The binder covered a largely hydrophobic helical face of the transcription elongation factor GreAB from Bacteroidota, along with parts of a second helix and neighboring strands. It was a 69-residue minibinder that met this surface mainly through its second and third helices.

Target sequence: MVRQGKDKRPVCSFYSGSGQDQLIVLGALRIYSTIQSIFLTLIALEMKDNIQITELDYVRLCGLVNSVKNLKTVELKNLSFLGEEIKRAERVSSEQIAPDFVTMNSQVEVIDLDTGRPMVVKLVYPKNADFKVGNISVLSPLGAALLGYRTGSIISFEVPKGIKRMEIKRILYQPEANGEYLV

Starting binder: MFSDEELEAMLQRRLRIMRAAGFTERERRIFYRKTRQLFDFLRGLPEFAGMTVEDFDEFLEEVLERLRQ

Predicted structure:
């Protein structure tokens, strides 16, 4: 009872009347510290999770990101997010990128984790977007979230009704895995 | 433990602080999701039954300070 409730530090009472009470308090502080350390480790590991993009896609995406004119407000937000992602991405040659990474012009099966429903999309540059055939722009919320991730990744992105989560089930077609390095 | 409404209000304030501190949108999304999962886990533990939203915010602030090193 010697601490104000707004002190940021855990309070350890020096007036505890028994050794059992002191052990209970110290045990609680150790559980707090242990959970905090585990949480820090888990969040840091996920924040360090790198994506990979090809050198060609990097150059093209840098050009796209640096072209900020005539975009709608929603596309500007996704462009900013995309800029952050390509900045942190590991760049890999088209000949060496593993076939389980989503590259530009890859066709991907994703699973909506809220509904369990599968869908197939192709990740394309904006000029080639065509919703009717499942060609999604890299500037769309889903497109920006897909780029550079591998199969098994769980991605999330903003939609008007909140945050949607999807699993990258598999890559049905990756140009680089098929020797198509200039598409 | 404290209410979901209190958690959401604190998280939205914390996310704005994180944006000002230079955390990317991806990092803020990860933080939000992981923190929601942690809250659900902690509310099942008797050791944390009396934790206030201010106590939890302090817990998170300490984590975020260590992340930025």
């Amino acid at each position: 009872m010697v601490r104000q409730g707004k002190d940021k530090r855990p309070v350890c009472s020096f007036y505890s009347g028994s050794g059992q009470d002191q052990l209970i308090v110290l045990g609680a502080l150790r559980i707090y510290s242990t959970i905090q350390s585990i949480f820090l480790t888990l969040i840091a590991l996920e924040m360090k999770d790198n994506i990979q993009i090809t050198e060609l896609d990097y150059v093209r995406l840098c050009g796209l990101v640096n072209s900020v004119k005539n975009l709608k407000t929603v596309e500007l937000k996704n462009l900013s997010f995309l800029g952050e992602e390509i900045k942190r991405a590991e760049r890999v040659s088209s000949e060496q990128i593993a076939p389980d990474f989503v590259t530009m012009n890859s066709q991907v099966e994703v699973i909506d984790l809220d509904t369990g429903r599968p869908m197939v999309v192709k990740l394309v540059y904006p000029k080639n977007a065509d919703f009717k055939v499942g060609n999604i722009s890299v500037l769309s919320p889903l497109g920006a979230a897909l780029l550079g991730y591998r199969t098994g990744s769980i991605i999330s992105f903003e939609v008007p009704k909140g945050i949607k989560r999807m699993e990258i089930k598999r890559i049905l077609y990756q140009p680089e895995a098929n020797g198509e390095y200039l598409v | 433990m404290f209410s979901d409404e209190e958690l959401e209000a604190m998280l939205q304030r914390r996310l704005r602080i994180m944006r000002a501190a230079g955390f990317t949108e991806r990092e803020r999304r990860i933080f939000y999701r992981k923190t929601r999962q942690l809250f659900d886990f902690l509310r099942g533990l008797p050791e944390f039954a009396g934790m206030t939203v201010e106590d939890f915010d302090e817990f998170l602030e300490e984590v975020l300070e260590r992340l930025r090193q």

All structures and effects here were computed, with each outcome coming from a comparison of predicted interfaces rather than an experiment. Every candidate was built on the best design so far and judged against it. Mutations always refer to the binder.

## Ile30His

Ile30His was predicted to diminish binding sharply. In the binder's second helix, isoleucine had rested against the target's Glu46 and Met47. Polar histidine may suit that spot poorly, but no reliable pose emerged to show why.

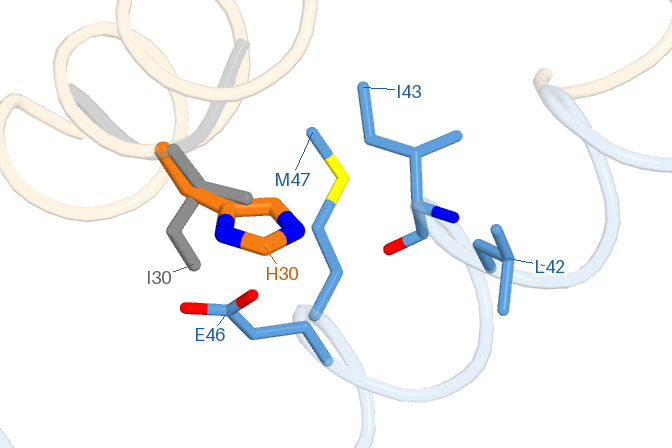
Ile30His overlaid on the earlier pose near target Leu42, Ile43, Glu46 and Met47, with the old side chain gray, the new one orange and target residues blue. Dashes in these pictures mark polar contacts in a single prediction; the text goes by what most predictions agree on, which may be fewer bonds.

## Lys34Met

Lys34Met was predicted to be harmless but no gain, and was not kept. Lysine had lain against the target's Phe39 and Ile43 and formed a salt bridge with Glu46. Methionine lost the bridge but reached target Leu42, perhaps an even trade.

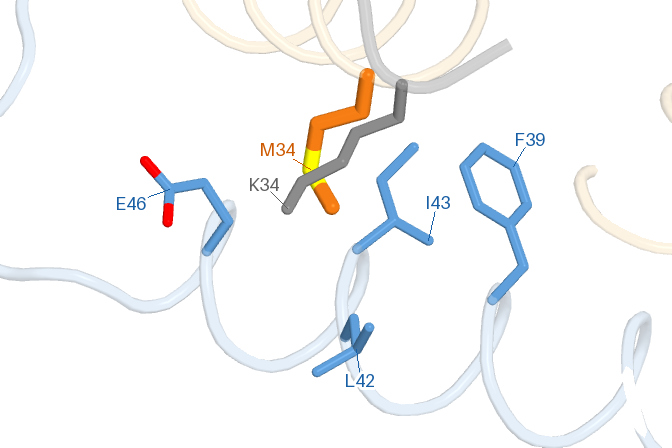
Lys34Met beside target Phe39, Leu42, Ile43 and Glu46.

## Glu25Phe/Arg33Tyr/Arg66Glu

Glu25Phe/Arg33Tyr/Arg66Glu outperformed the starting design in silico and became the best design so far. Phe25 removed a negative charge near the target's Glu158 and lay along Ser80, Phe81 and Glu84. Tyr33 replaced a salt bridge to target Glu46 with a hydrogen bond and reached Ser156 and Arg165. Glu66, in the third helix, still touched target Leu40. Reduced repulsion and broader packing plausibly helped, though no single mutation could be credited.

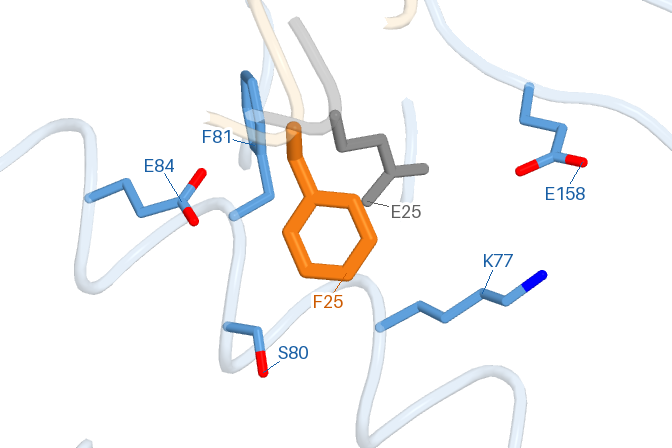
Glu25Phe among target Lys77, Ser80, Phe81, Glu84 and Glu158.

## Phe41Leu/Phe48Trp/Phe59Glu

The predicted effect of Phe41Leu/Phe48Trp/Phe59Glu was strongly negative, and no dependable pose remained. Binder Phe41 had only grazed the target, but Phe48 in the loop and Phe59 in the third helix had both covered target Tyr32 and Ile35. A charge on that greasy patch was one suspect among the changes.

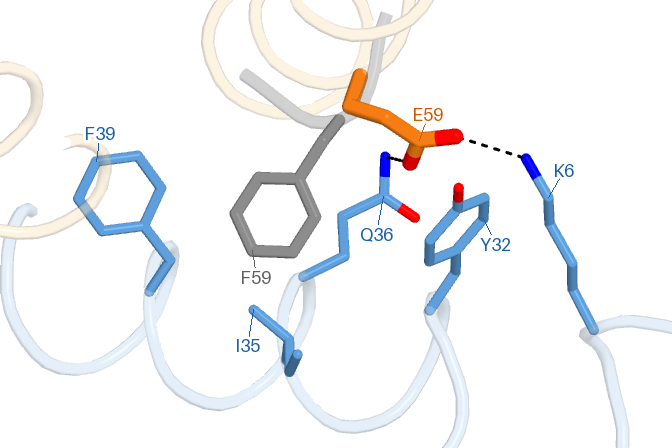
Phe59Glu with target Lys6, Tyr32, Ile35, Gln36 and Phe39.

## Arg26His/Glu27Trp/Ile30Glu

Arg26His/Glu27Trp/Ile30Glu was predicted to bind far more weakly, and the binder settled in a different pose. Arg26 had hydrogen-bonded to the target's Tyr149 and the backbone of Glu46, Met47 and Asp49. His26 instead bonded to target Ala145 and Ser156, Trp27 lay against Leu42, Leu45 and Met47, and Glu30 paired with Arg165. These new contacts apparently could not replace the old arrangement.

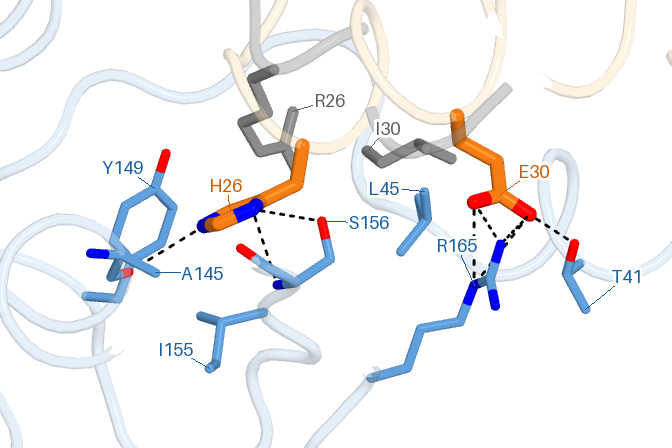
Arg26His and Ile30Glu with target Thr41, Leu45, Ala145, Tyr149, Ile155, Ser156 and Arg165.

## Arg26Gln/Phe31Val

Arg26Gln/Phe31Val underperformed by a wide margin in silico. Glutamine kept the hydrogen bond to target Tyr149 but lost those to the backbone, while Val31 still touched target Ile43. The missing bonds were a likely cause, although the smaller side chain at 31 may have contributed.

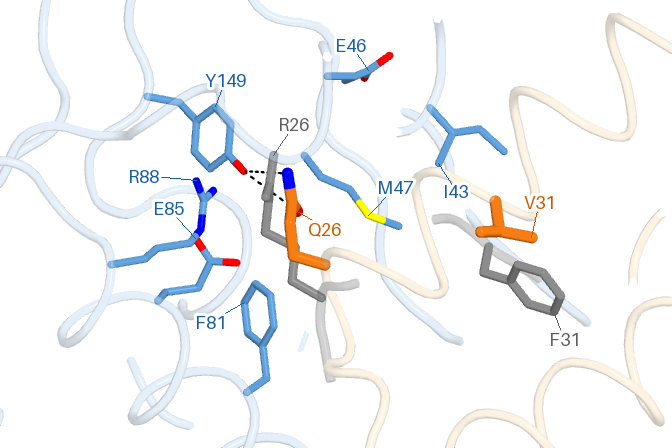
Arg26Gln and Phe31Val near target Ile43, Glu46, Met47, Phe81, Glu85, Arg88 and Tyr149.

## Thr24His/Arg29Gln

Thr24His/Arg29Gln was predicted to be harmful. His24, just before the second helix, gained a hydrogen bond to target Glu84. Gln29, however, gave up arginine's contacts with target Phe81 and Phe157 and its bond to the Ser156 backbone, suggesting that reach mattered here.

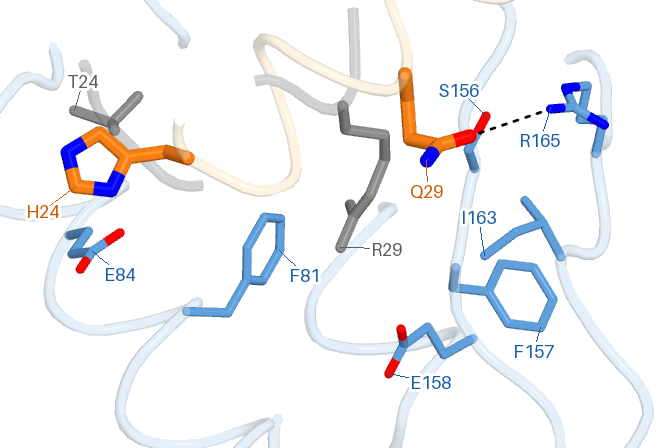
Thr24His and Arg29Gln with target Phe81, Glu84, Ser156, Phe157, Glu158, Ile163 and Arg165.

## Arg26Lys/Glu47Leu

Arg26Lys/Glu47Leu was predicted to diminish binding. Lysine still bonded to target Tyr149 and the Asp49 backbone, but no longer to the backbone of Glu46 or Met47. In the binder's loop, Leu47 added contact with target Ala28. Charge alone probably could not substitute for arginine's branched tip, which donates hydrogen bonds in several directions.

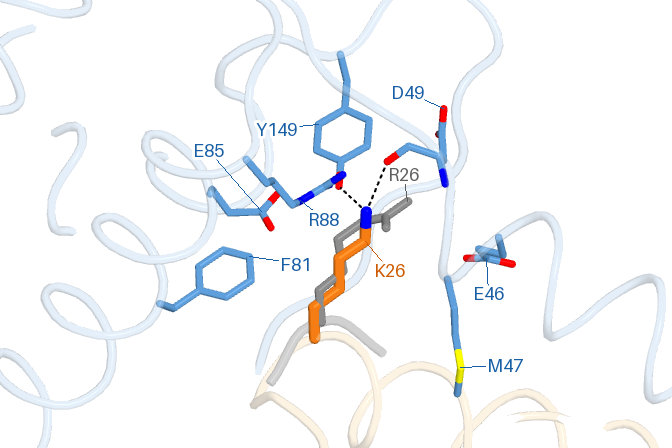
Arg26Lys among target Glu46, Met47, Asp49, Phe81, Glu85, Arg88 and Tyr149.

## Phe31Arg

Phe31Arg had a large negative predicted effect. Phenylalanine had touched the target's Ile43, whereas arginine found no steady partner and the pose changed. That modest contact hardly explained the loss, so the ring may also have supported the binder's own fold.

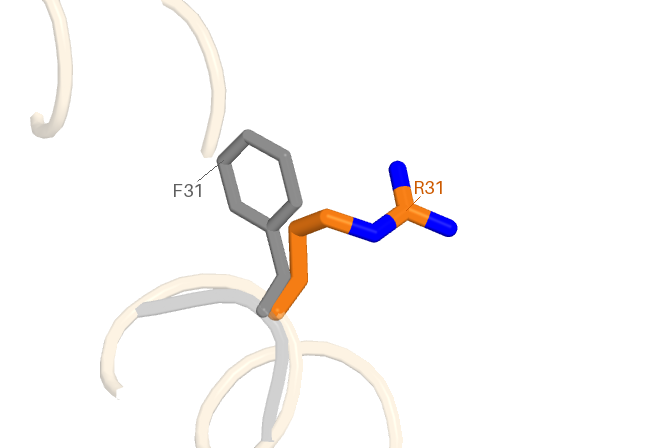
Phe31Arg with the old binder overlaid on the new pose and no target residue close enough to draw.

## Tyr33Lys/Asp55Trp

Tyr33Lys/Asp55Trp was predicted to bind much more weakly. Lys33 formed a salt bridge with target Glu46 but lost the ring's packing against Ser156 and Arg165. Trp55, in the third helix, reached target Pro10 and Tyr32, which aspartate had at most brushed. Binder residues 24 to 26 also shed contacts, and either mutation could have been responsible.

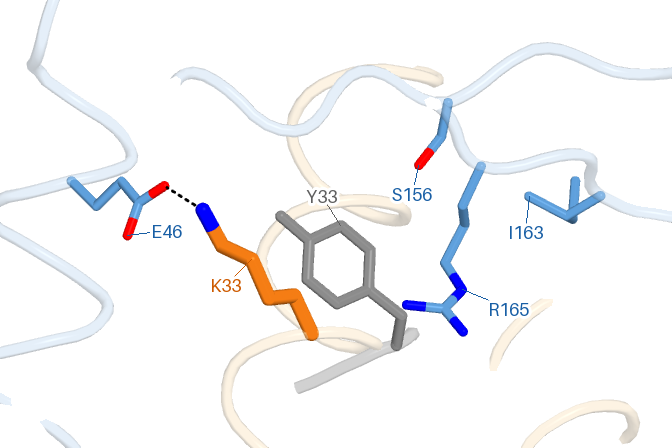
Tyr33Lys near target Glu46, Ser156, Ile163 and Arg165.

## Phe48Tyr

Phe48Tyr made essentially no predicted difference and was left behind. Tyrosine stayed on the target's Ile35 but lost contact with Ile31 and Tyr32, suggesting some latitude in how this loop sat.

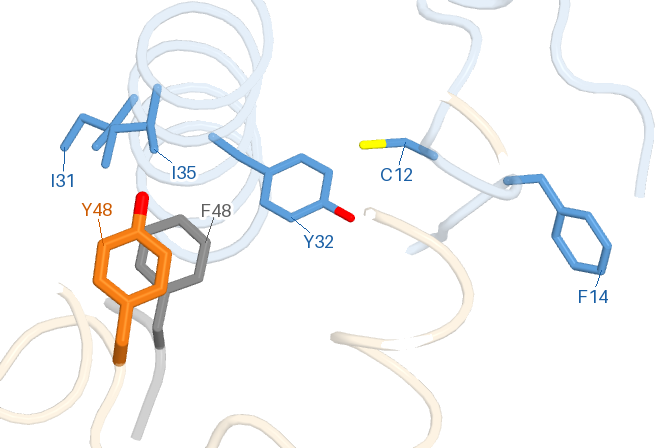
Phe48Tyr beside target Cys12, Phe14, Ile31, Tyr32 and Ile35.

## Lys34Tyr

Lys34Tyr was predicted to boost binding and was carried forward. Tyrosine kept lysine's contacts with target Phe39 and Ile43, added Leu42, and replaced the salt bridge with hydrogen bonds to Glu46 and Arg165. Methionine had also reached Leu42, so the advantage probably came from combining a broad ring with a polar tip.

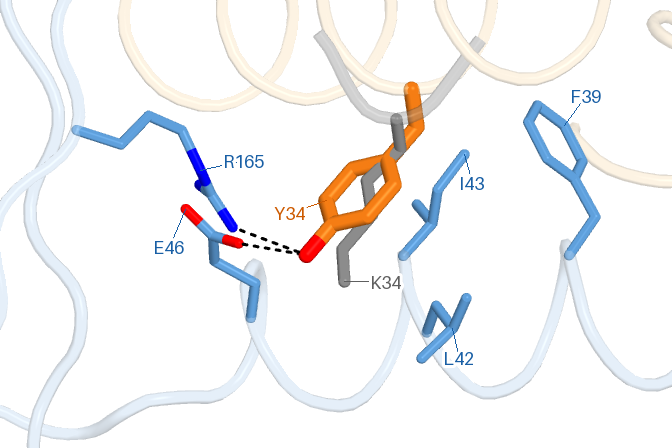
Lys34Tyr among target Phe39, Leu42, Ile43, Glu46 and Arg165.

## Tyr32Lys/Asp55Glu

The predicted effect of Tyr32Lys/Asp55Glu was positive, making it the best design so far. Lys32, in the second helix, preserved contact with target Ile163 and added a salt bridge to Glu158. Binder Arg29 also gained a hydrogen bond to target Ser156. Neither residue at binder position 55 touched the target steadily, so lysine was the likelier contributor, though it was never tested alone.

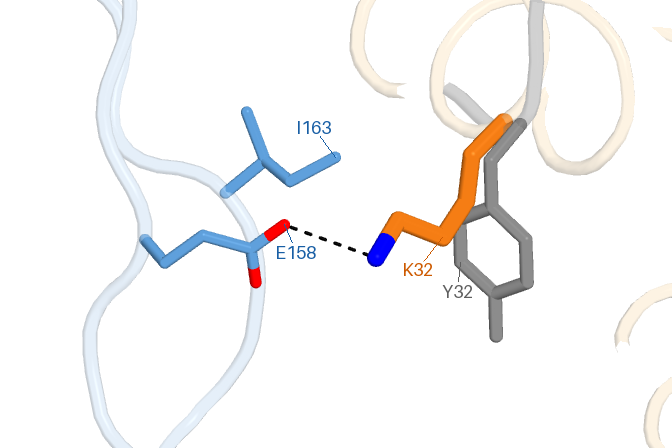
Tyr32Lys beside target Glu158 and Ile163.

## Phe59Ile

Phe59Ile underperformed in silico. Isoleucine still touched the target's Tyr32, Gln36 and Phe39, but lost Ile35 and a backbone hydrogen bond to Gln36. A smaller hydrophobic side chain apparently could not span the patch.

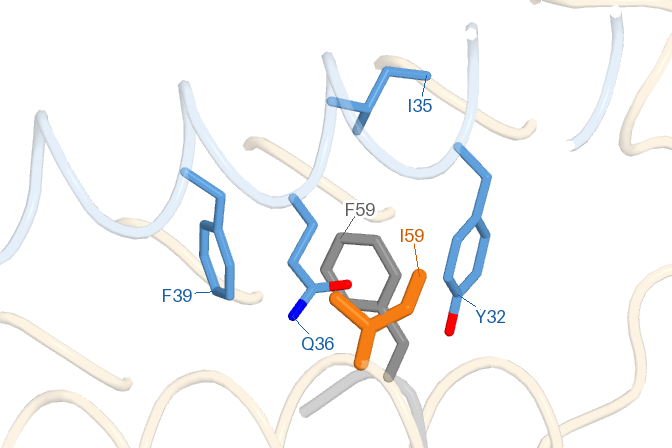
Phe59Ile against target Tyr32, Ile35, Gln36 and Phe39.

## Arg29Lys/Val63Ala

Arg29Lys/Val63Ala was predicted to be very harmful. Lys29 kept a bond to the target's Ser156 backbone but, like glutamine earlier, lost Phe81 and Phe157. Ala63, in the third helix, no longer reached target Gln36. Both sites lost packing, and their shares could not be separated.

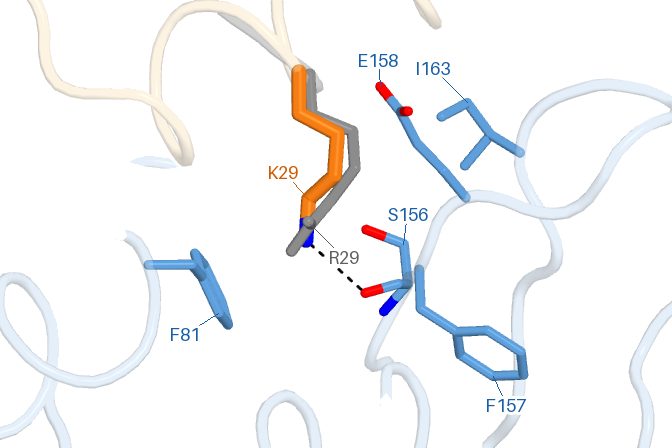
Arg29Lys near target Phe81, Ser156, Phe157, Glu158 and Ile163.

## Val63Leu

Val63Leu was predicted to bind more weakly. Leucine kept valine's contacts with target Gln36 and Leu40 but lost Phe39, as did binder Phe59 and Leu60. The longer side chain may have nudged the third helix out of place.

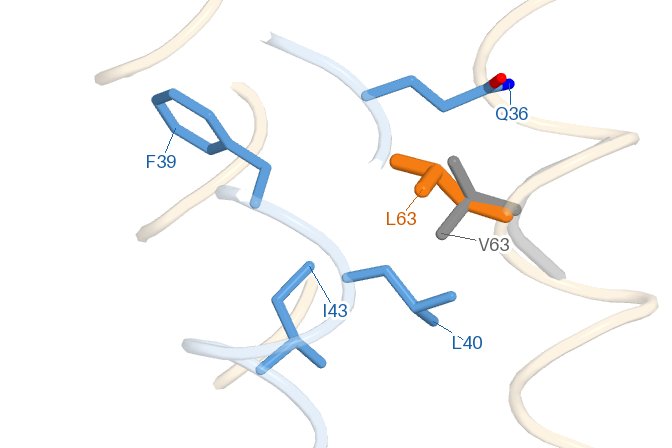
Val63Leu beside target Gln36, Phe39, Leu40 and Ile43.

## What this target wants

The best design overall carried Glu25Phe/Tyr32Lys/Arg33Tyr/Lys34Tyr/Asp55Glu/Arg66Glu. It far outperformed the start in silico, with a confidently modeled interface.

Final binder: MFSDEELEAMLQRRLRIMRAAGFTFRERRIFKYYTRQLFDFLRGLPEFAGMTVEEFDEFLEEVLEELRQ

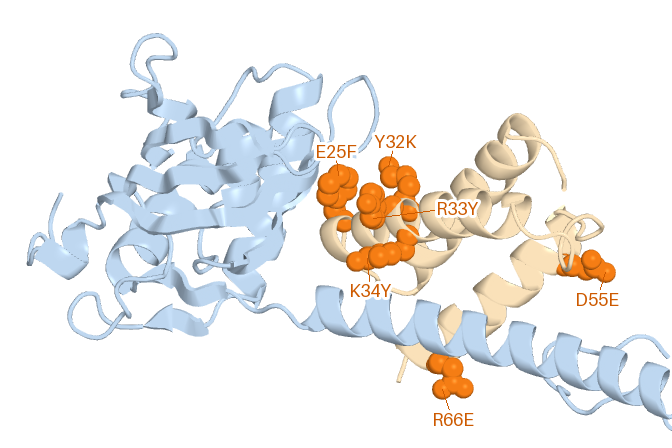
The final complex, with the target pale blue, the binder pale orange and side chains that differ from the start as orange spheres.

The predictions favored close hydrophobic coverage of the target's helix from Ile31 to Met47. On the binder, that meant isoleucine at 30, phenylalanine at 59, compact valine at 63 and either phenylalanine or tyrosine at 48, with leucines at 38, 42, 60 and 67 untested but in contact. Tyrosine suited position 34, where it could both pack and hydrogen-bond to target Glu46.

Around that patch, the predictions favored binder Arg26 for bonding to the target's backbone and Arg29 for reaching from target Phe81 to the strand at Ser156. They also favored aromatics at binder positions 25 and 33 and a lysine at 32 facing target Glu158. All of these preferences rested on combined mutations.

The changes to avoid, by these predictions, were polar or charged residues at binder positions 30, 31 and 59, a smaller residue at 59, a resized one at 63, and replacement of either arginine, even with lysine.